Designing an antibody Fv against Oceanospirillales tail protein X

The starting design is an antibody Fv that sits across a helical stretch of tail protein X and the loops near both ends of its chain. Structures and binding effects alike are predicted by computer, and none has been measured.

Target: MASAKYITKEGDCLDLVCLRYYNRSDSEVVTAVIRRNYWLREQPTLLPAGLEILLPNVPAPEPETVTLW

Starting design: VH: QVQLQESGAEVMKPGASVKISCKATGYSITDDPTEWMKQRPGGGLEYIGEIDAGQGKAYYNEKFKGKATFTADTSSNTAYMQLSSLTSEDSAVYYCARDDGYLDYWGQGTTLTVSS VL: DIELTQSPATLSVTPGDSVSLSCRASQSILRFLHWYQQKSHEPPRLLIKYANELESGIPSRFSGSGSGTDFTLSINSVETEDFGMYFCGQTKGKPVTFGGGTKLEIK

The predicted pose of the binder on its target:
């Protein structure tokens, strides 16, 4: 399906936006969002209101690692 | 449902310009960027760039800056690529594709032949 | 630019054989590596996204593995419709780049 759009609110930060939308905020999800929204690299950690973020498809969560012994 | 339909094959003379269209159905080009690729005969795929019609931004691979220009018409849901100052090196098949995290749908390809 | 190196350049096999195709990136691309099939006079067709996720409608005999710099496409029991070109492509960095391809041909 097409990518979703999110309009920021004052004080949003990218990892919480990712957590809200994808239910995850690991480096792969953040990388996918930054790839689609290159301008995010120039923004402060706390985002101003009114920015449009495209929310693309991201890599599926990796299975939990099982340590034998 | 998602489909990208490119314009037909073109035969052009050196020095001319050509405009290739990519009409999208099943999604809005304002939601997902349109990617453009070149494939020479017997060769691999080269990325030309993308147009994000929703954000009004384009990215051009350095190799194609000055050669390719992207535009979009959101009312017709169509992306365009213009290639200028054509040479025989521009003879190739050109593809558009949707990027919604990966290039999942591709146009059928537009064959461009540049000959004198 | 992130270079993708595919090997081998050509695989000659008999239907029913199982094969593996390699794609190596010049730097880590996490799992942002996708596999495409291209038959003569057709556009590329997405097979595997994000290294190991099978695209809807693609037969389960196709699978992918790897992360970082080393990736593998596997075809279990090649069928006659599988012959053609296979490309890897990465979307972590811009420009997007593709490997040179592996030709899968009948022996």
């Amino acid at each position: 399906m097409a990518s979703a759009k999110y309009i920021t609110k004052e004080g949003d930060c990218l990892d919480l936006v990712c957590l809200r939308y994808y239910n995850r905020s690991d480096s792969e999800v953040v990388t996918a969002v930054i790839r689609r929204n290159y301008w995010l690299r120039e923004q402060p950690t706390l985002l101003p209101a009114g920015l449009e973020i495209l929310l693309p498809n991201v890599p599926a969560p990796e299975p939990e690692t099982v340590t034998l012994w | 449902q998602v489909q990208l339909q490119e314009s037909g094959a073109e035969v052009m003379k050196p020095g001319a310009s050509v405009k290739i269209s990519c009409k999208a159905t099943g999604y809005s080009i304002t939601d997902d960027p349109t990617e453009w690729m070149k494939q020479r005969p017997g060769g691999g795929l080269e990325y030309i760039g993308e147009i994000d019609a929703g954000q009004g931004k384009a990215y051009y691979n350095e190799k194609f800056k000055g050669k390719a220009t992207f535009t979009a018409d959101t009312s017709s849901n169509t992306a365009y690529m213009q290639l200028s100052s054509l040479t025989s090196e521009d003879s190739a098949v050109y593809y558009c594709a949707r990027d919604d995290g990966y290039l999942d749908y591709w146009g059928q390809g537009t064959t461009l032949t540049v000959s004198s | 630019d992130i270079e993708l190196t595919q090997s081998p350049a050509t695989l000659s096999v008999t239907p029913g054989d199982s094969v593996s195709l390699s794609c190596r990136a010049s730097q880590s691309i996490l799992r942002f590596l996708h596999w495409y099939q291209q038959k003569s006079h057709e556009p590329p067709r997405l097979l595997i996204k994000y290294a190991n996720e099978l695209e809807s409608g693609i037969p389960s005999r196709f699978s992918g593995s790897g992360s970082g710099t080393d990736f593998t496409l596997s075809i279990n029991s090649v069928e006659t419709e599988d012959f053609g070109m296979y490309f890897c492509g990465q979307t972590k960095g811009k420009p997007v780049t593709f490997g040179g391809g592996t030709k899968l041909e009948i022996k």

Numbering is sequential along each chain. Binder residues are marked VH or VL, and unmarked residues are the target's. VH Asp31 forms a salt bridge with Lys5, VH Asp99 with Arg35 and Arg36, and VH Glu50 with Arg36. On the other side, VL Arg31 pairs with Glu28 and Glu62, while VL Phe32 and VL Tyr50 rest against Pro59 and its surroundings.

The first design is VL L30I/R31Q, and predicted affinity falls. VL Ile30 touches Glu28 and Thr31 just as leucine did. Neutral VL Gln31, however, only grazes Glu28, losing both the salt bridges and the hydrogen bond to the Ala60 backbone. That is the likelier cause.

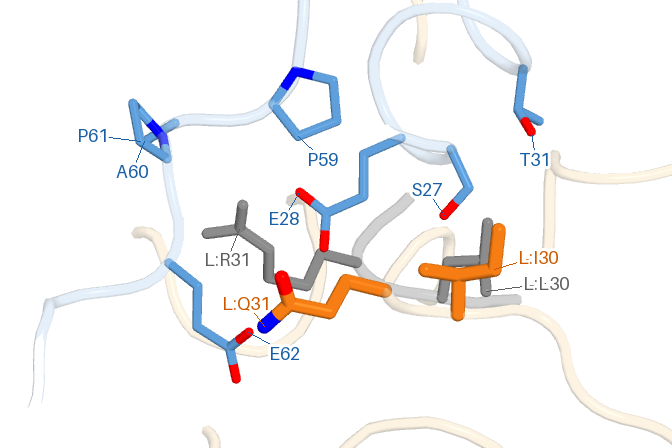
VL L30I/R31Q near target Glu28, Thr31 and Glu62, with old side chains gray, new ones orange and target residues blue. Only one of the repeated predictions is pictured each time, with dashes for its possible hydrogen bonds; a bond that most other predictions lack is treated as absent in the text.

With VH P33G/E50Y/D100S, predicted affinity falls sharply. No reliable pose emerges, so only the old contacts offer clues: VH Pro33 lay against Arg36, VH Glu50 balanced its charge, and VH Asp100 hydrogen-bonded to Asn57. Disturbing two partners of Arg36 at once may be costly.

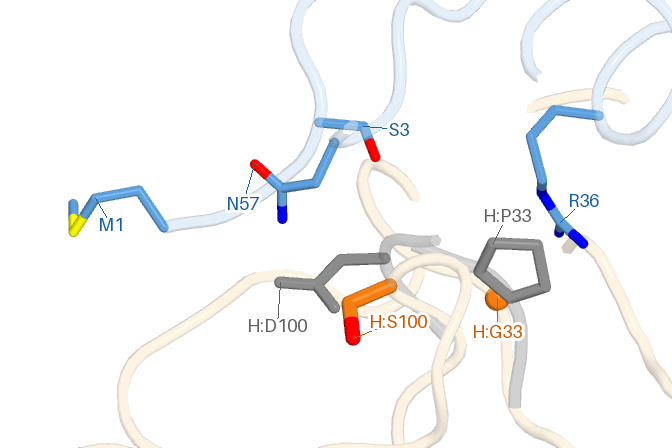
VH P33G and D100S overlaid on the earlier pose, near target Arg36 and Asn57.

VH Q55K with VL R31K/F32R/K92Q brings a large fall in predicted affinity, and the binding mode is uncertain. VH Gln55 had contacted Glu52 and Leu54, and VL Lys92 had touched Thr31. One suspect is the charged arginine replacing VL Phe32, whose ring covered Glu28, Thr31, Ala32 and Pro59.

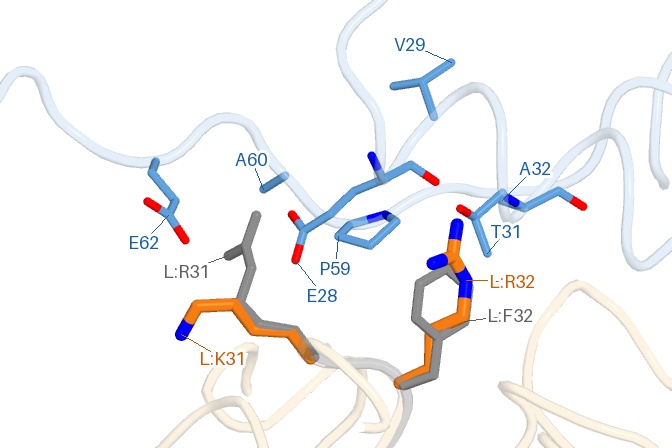
VL R31K/F32R overlaid on the earlier pose, near target Glu28, Ala32 and Pro59.

For VL R31K/T91R, predicted affinity falls steeply, with no dependable pose. Lysine keeps the charge of VL Arg31 but lacks its forked hydrogen-bonding tip. VL Thr91 lay against Arg35, so an arginine there could bring crowding and repulsion.

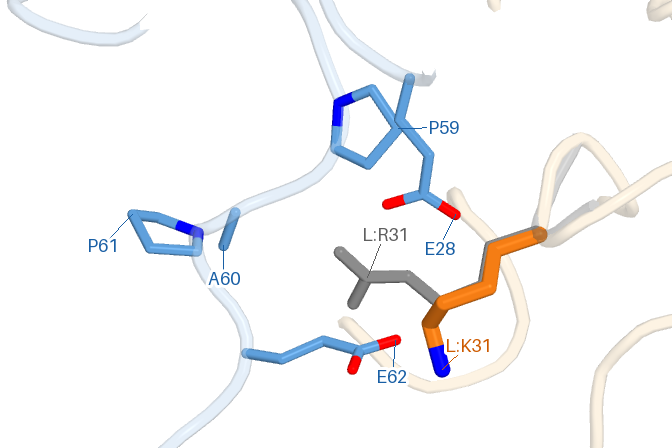
VL R31K overlaid on the earlier pose, near target Glu28 and Glu62.

Next is VH D32Y/K57R with VL R31H, and predicted affinity rises. VH Tyr32 trades aspartate's hydrogen bonds to Ser3 for bonds to the Met1 and Ala2 backbone. VH Arg57 lies against Trp39, which lysine only brushed, perhaps because its flat charged group suits an aromatic ring. VL His31 holds Glu28 and Glu62 by hydrogen bonds instead of salt bridges. The credit cannot be divided, and all three enter the current lead.

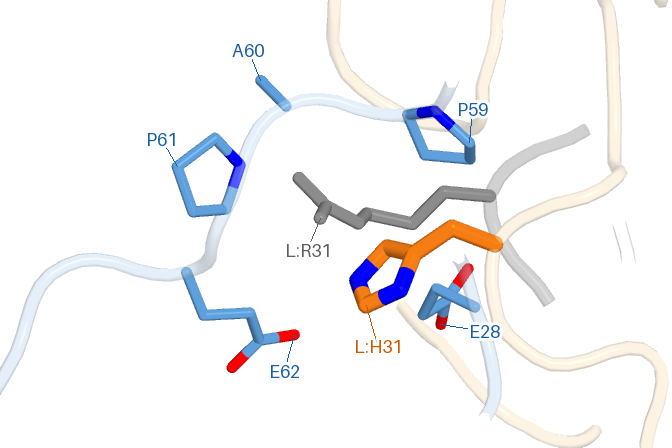
VL R31H near target Glu28 and Glu62.

Predicted affinity rises with VH Q55R/Y102F and VL H31R/P95L. VH Arg55 gives up glutamine's hydrogen bonds to Arg36 and Asn37 for a salt bridge with Glu52, despite nearby Lys5. VH Phe102 meets Asn57, where the lead's tyrosine had no stable contact. The restored VL Arg31 regains its salt bridges and Ala60 bond, while VL Leu95, like proline, makes no lasting contact. Better charge pairing plausibly helps, and this becomes the current lead.

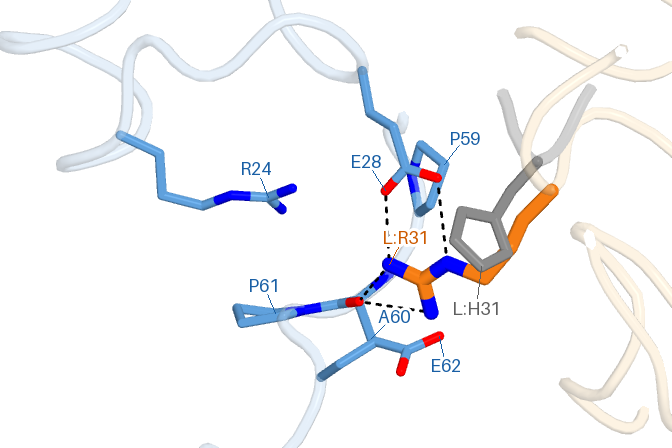
VL H31R near target Arg24, Glu28, Ala60 and Glu62.

VH P33R/E50W/D100N makes predicted affinity fall a long way, and the complex cannot be placed with confidence. Replacing VH Pro33 puts a positive charge next to Arg36, while two nearby acids disappear, including VH Asp100, the partner of Asn57. VH Glu50 has no stable contact in this lead, but tryptophan's bulk might still interfere.

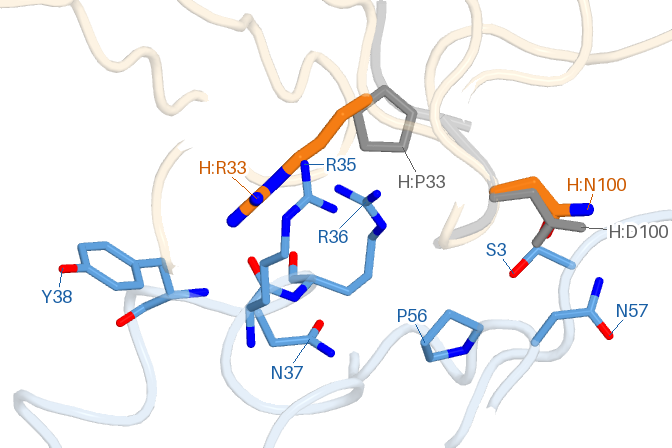
VH P33R and D100N overlaid on the earlier pose, near target Arg36 and Asn57.

After VH Y32D/R55P with VL G93S, predicted affinity is about unchanged. VH Asp32 only skims Met1 and Ser3, which tyrosine engaged, and VH Pro55 loses the contacts with Glu52 and Leu54. VL Ser93 keeps glycine's backbone bond to Arg35. The contacts do not explain this tolerance, but neither VH side chain appears essential. The current lead stays.

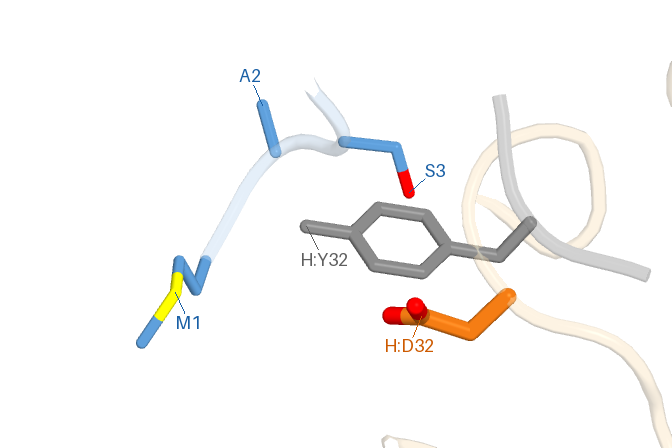
VH Y32D near target Met1, Ala2 and Ser3.

Under VH Y32F/E50F, predicted affinity falls. VH Phe32 still touches Ser3 but loses the hydrogen bond to the Met1 backbone, and VH Phe50 hardly reaches Arg36. Since the preceding design tolerated losing that bond, removing an acid near the target's arginines seems the better explanation.

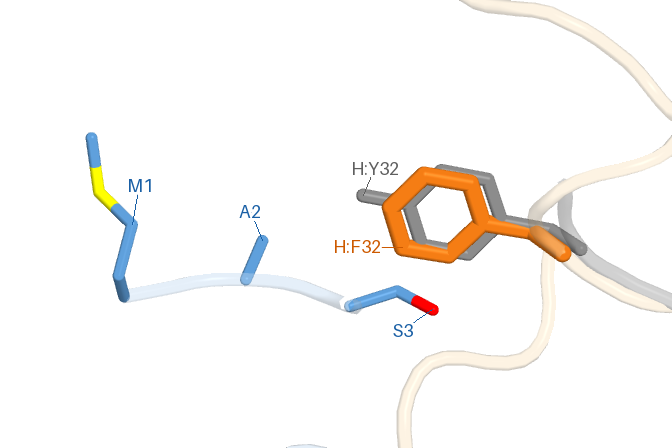
VH Y32F near target Met1, Ala2 and Ser3.

Combining VH P33G/R57Y with VL Y50W/T91W, predicted affinity falls. VH Tyr57 keeps Trp39 and adds Tyr38 and Arg41, but VH Gly33 nearly lets go of Arg36. VL Trp50 retains Val58 and Pro59 while losing tyrosine's bond to the Asn57 backbone. VL Trp91 scarcely touches Arg35, which also loses its salt bridge with VH Asp99. Gains at the edge apparently cannot offset a loosened center.

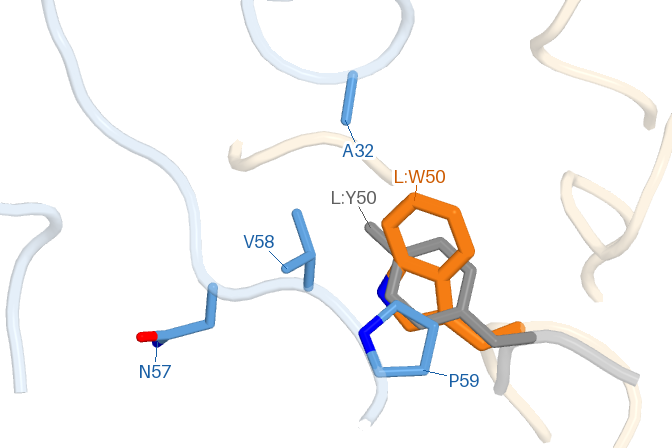
VL Y50W near target Asn57, Val58 and Pro59.

VL N52R/K94Q gives a rise in predicted affinity. Where asparagine had no stable contact, VL Arg52 forms a salt bridge with Glu62. VL Gln94 stays against Tyr38 and loses lysine's bond to the Arg35 backbone, but also removes a positive charge near the target's arginines. Either change could help, and both join the current lead.

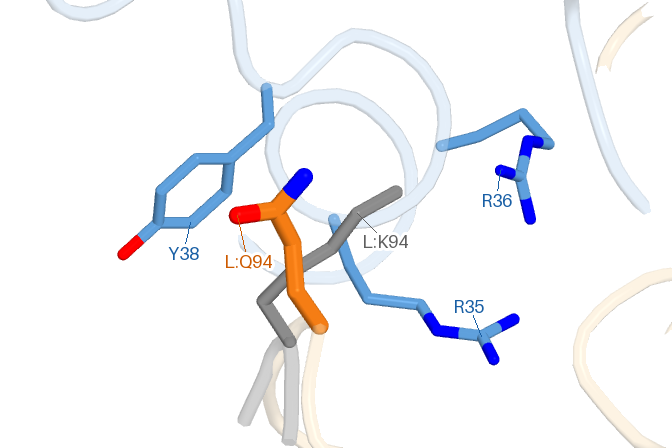
VL K94Q near target Arg35, Arg36 and Tyr38.

With VL R31Q/Y50L, predicted affinity falls heavily and no trustworthy pose remains. Glutamine cannot supply the salt bridges of VL Arg31. Leucine lacks both the ring and the hydroxyl of VL Tyr50, which lay along Asn57, Val58 and Pro59 and bonded to the backbone. Two grips on the same loop are probably weakened together.

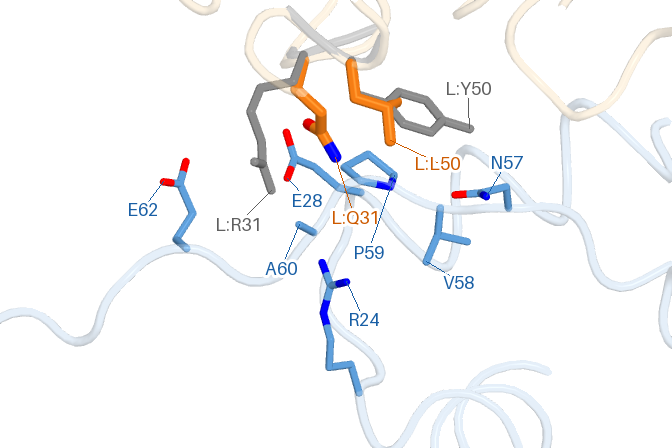
VL R31Q/Y50L overlaid on the earlier pose, near target Glu28, Asn57, Pro59 and Glu62.

A large fall in predicted affinity follows VH D31W/Y32R with VL R31I/F32Y, and the pose is unresolved. The design removes the charges that paired VH Asp31 with Lys5 and VL Arg31 with Glu28 and Glu62. It also replaces the ring beside Ser3 and adds a hydroxyl to VL Phe32, so the blame cannot be assigned.

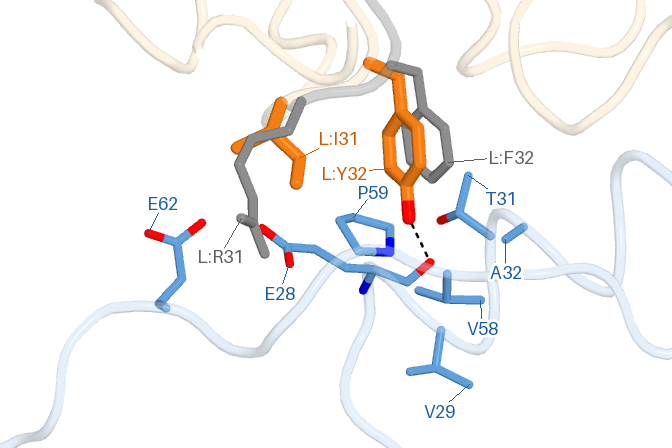
VL R31I/F32Y near target Glu28, Thr31, Pro59 and Glu62.

VH D100Y/F102H with VL F32R/T91E sees predicted affinity fall sharply, without a credible pose. Both VH residues had contacted Asn57, and the ring of VL Phe32 again gives way to a charge. VL Glu91 might in principle pair with Arg35, which threonine touched, but any such benefit fails to rescue the design.

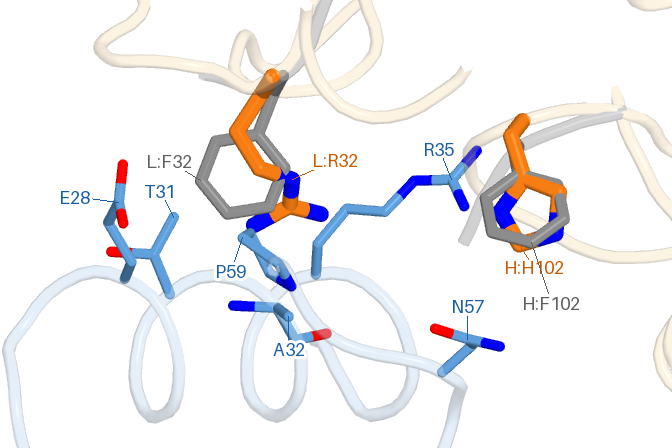
VL F32R and VH F102H overlaid on the earlier pose, near target Ala32, Asn57 and Pro59.

For VH D31Y/P33E/R57K/D99N, predicted affinity falls. VH Glu33 gains a salt bridge with Arg36 but loses proline's contact with Leu54. VH Tyr31 touches Lys5 without pairing charges, VH Lys57 leaves Trp39, and VH Asn99 swaps its salt bridges with Arg35 and Arg36 for a backbone bond to Arg36. Other VH acids pair with those arginines, apparently without making up the losses.

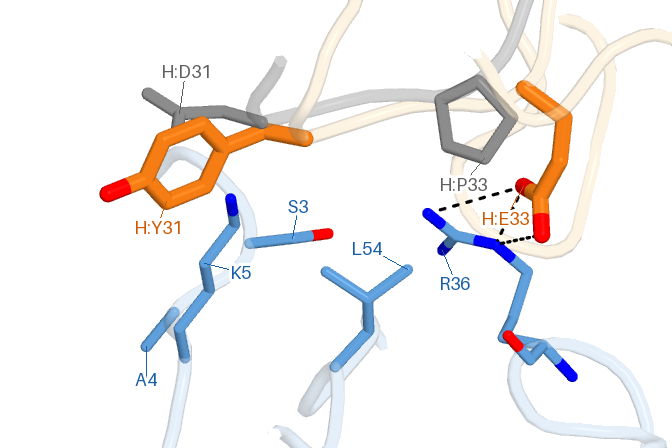
VH D31Y/P33E near target Lys5, Arg36 and Leu54.

Predicted affinity falls markedly with VH R57V/D100T and VL R52Y. Short VH Val57 no longer holds Trp39, and VH Thr100 meets Asn57 only backbone to backbone. VL Tyr52 just brushes Glu62, and VH Arg55 also loses Glu52. The cost probably reflects several contacts thinning at once.

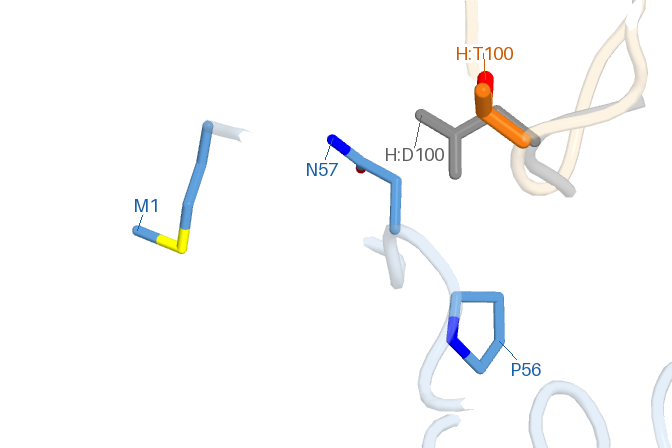
VH D100T near target Met1, Pro56 and Asn57.

VH E50Y/R57W with VL T91Y produces a steep fall in predicted affinity. VH Trp57 keeps Trp39 and VL Tyr91 keeps Arg35, even adding a backbone bond. VH Tyr50, though, only grazes Arg35 and Arg36, losing glutamate's salt bridge to the latter. That loss may contribute, although the contacts do not fully explain so large a fall.

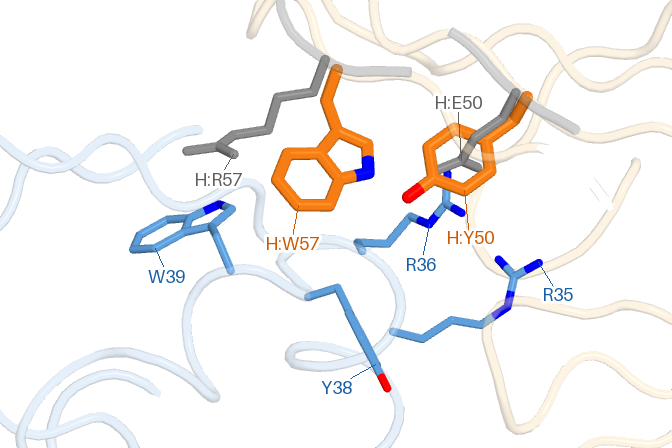
VH E50Y/R57W near target Arg35, Arg36 and Trp39.

The best design overall carries VH D32Y/Q55R/K57R/Y102F and VL N52R/K94Q/P95L. Its predicted affinity is far above that of the start, and its modelled interface is confident.

Final design: VH: QVQLQESGAEVMKPGASVKISCKATGYSITDYPTEWMKQRPGGGLEYIGEIDAGRGRAYYNEKFKGKATFTADTSSNTAYMQLSSLTSEDSAVYYCARDDGFLDYWGQGTTLTVSS VL: DIELTQSPATLSVTPGDSVSLSCRASQSILRFLHWYQQKSHEPPRLLIKYARELESGIPSRFSGSGSGTDFTLSINSVETEDFGMYFCGQTKGQLVTFGGGTKLEIK

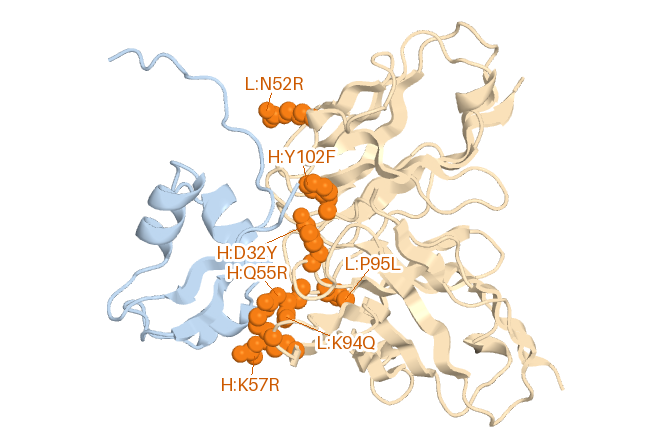
The whole final complex, with the target pale blue, the binder pale orange and side chains that differ from the start as orange spheres.

Because replacements always came in groups, the lessons for individual positions are inferences. The predictions favor matching the target's charged patches. Arg35 and Arg36 want acids at VH 50 and VH 99, with compact VH Pro33 and VL Thr91 alongside, and Lys5 suits VH Asp31. Glu28 and Glu62 favor arginine at VL 31, although histidine appears workable, and a second arginine at VL 52 reaches Glu62.

Around Asn57 to Pro59, the predictions favor the rings of VL Phe32, VL Tyr50 and VH Phe102, plus hydrogen bonding from VH Asp100. VH Arg57 suits Trp39 and neutral VL Gln94 suits Tyr38, while VH 32 and VH 55 look more forgiving. The changes to avoid are aromatics at VH 50, bulky or charged residues at VL 91, arginine at VL 32, and replacements at VL 31 that give up its hold on the two glutamates.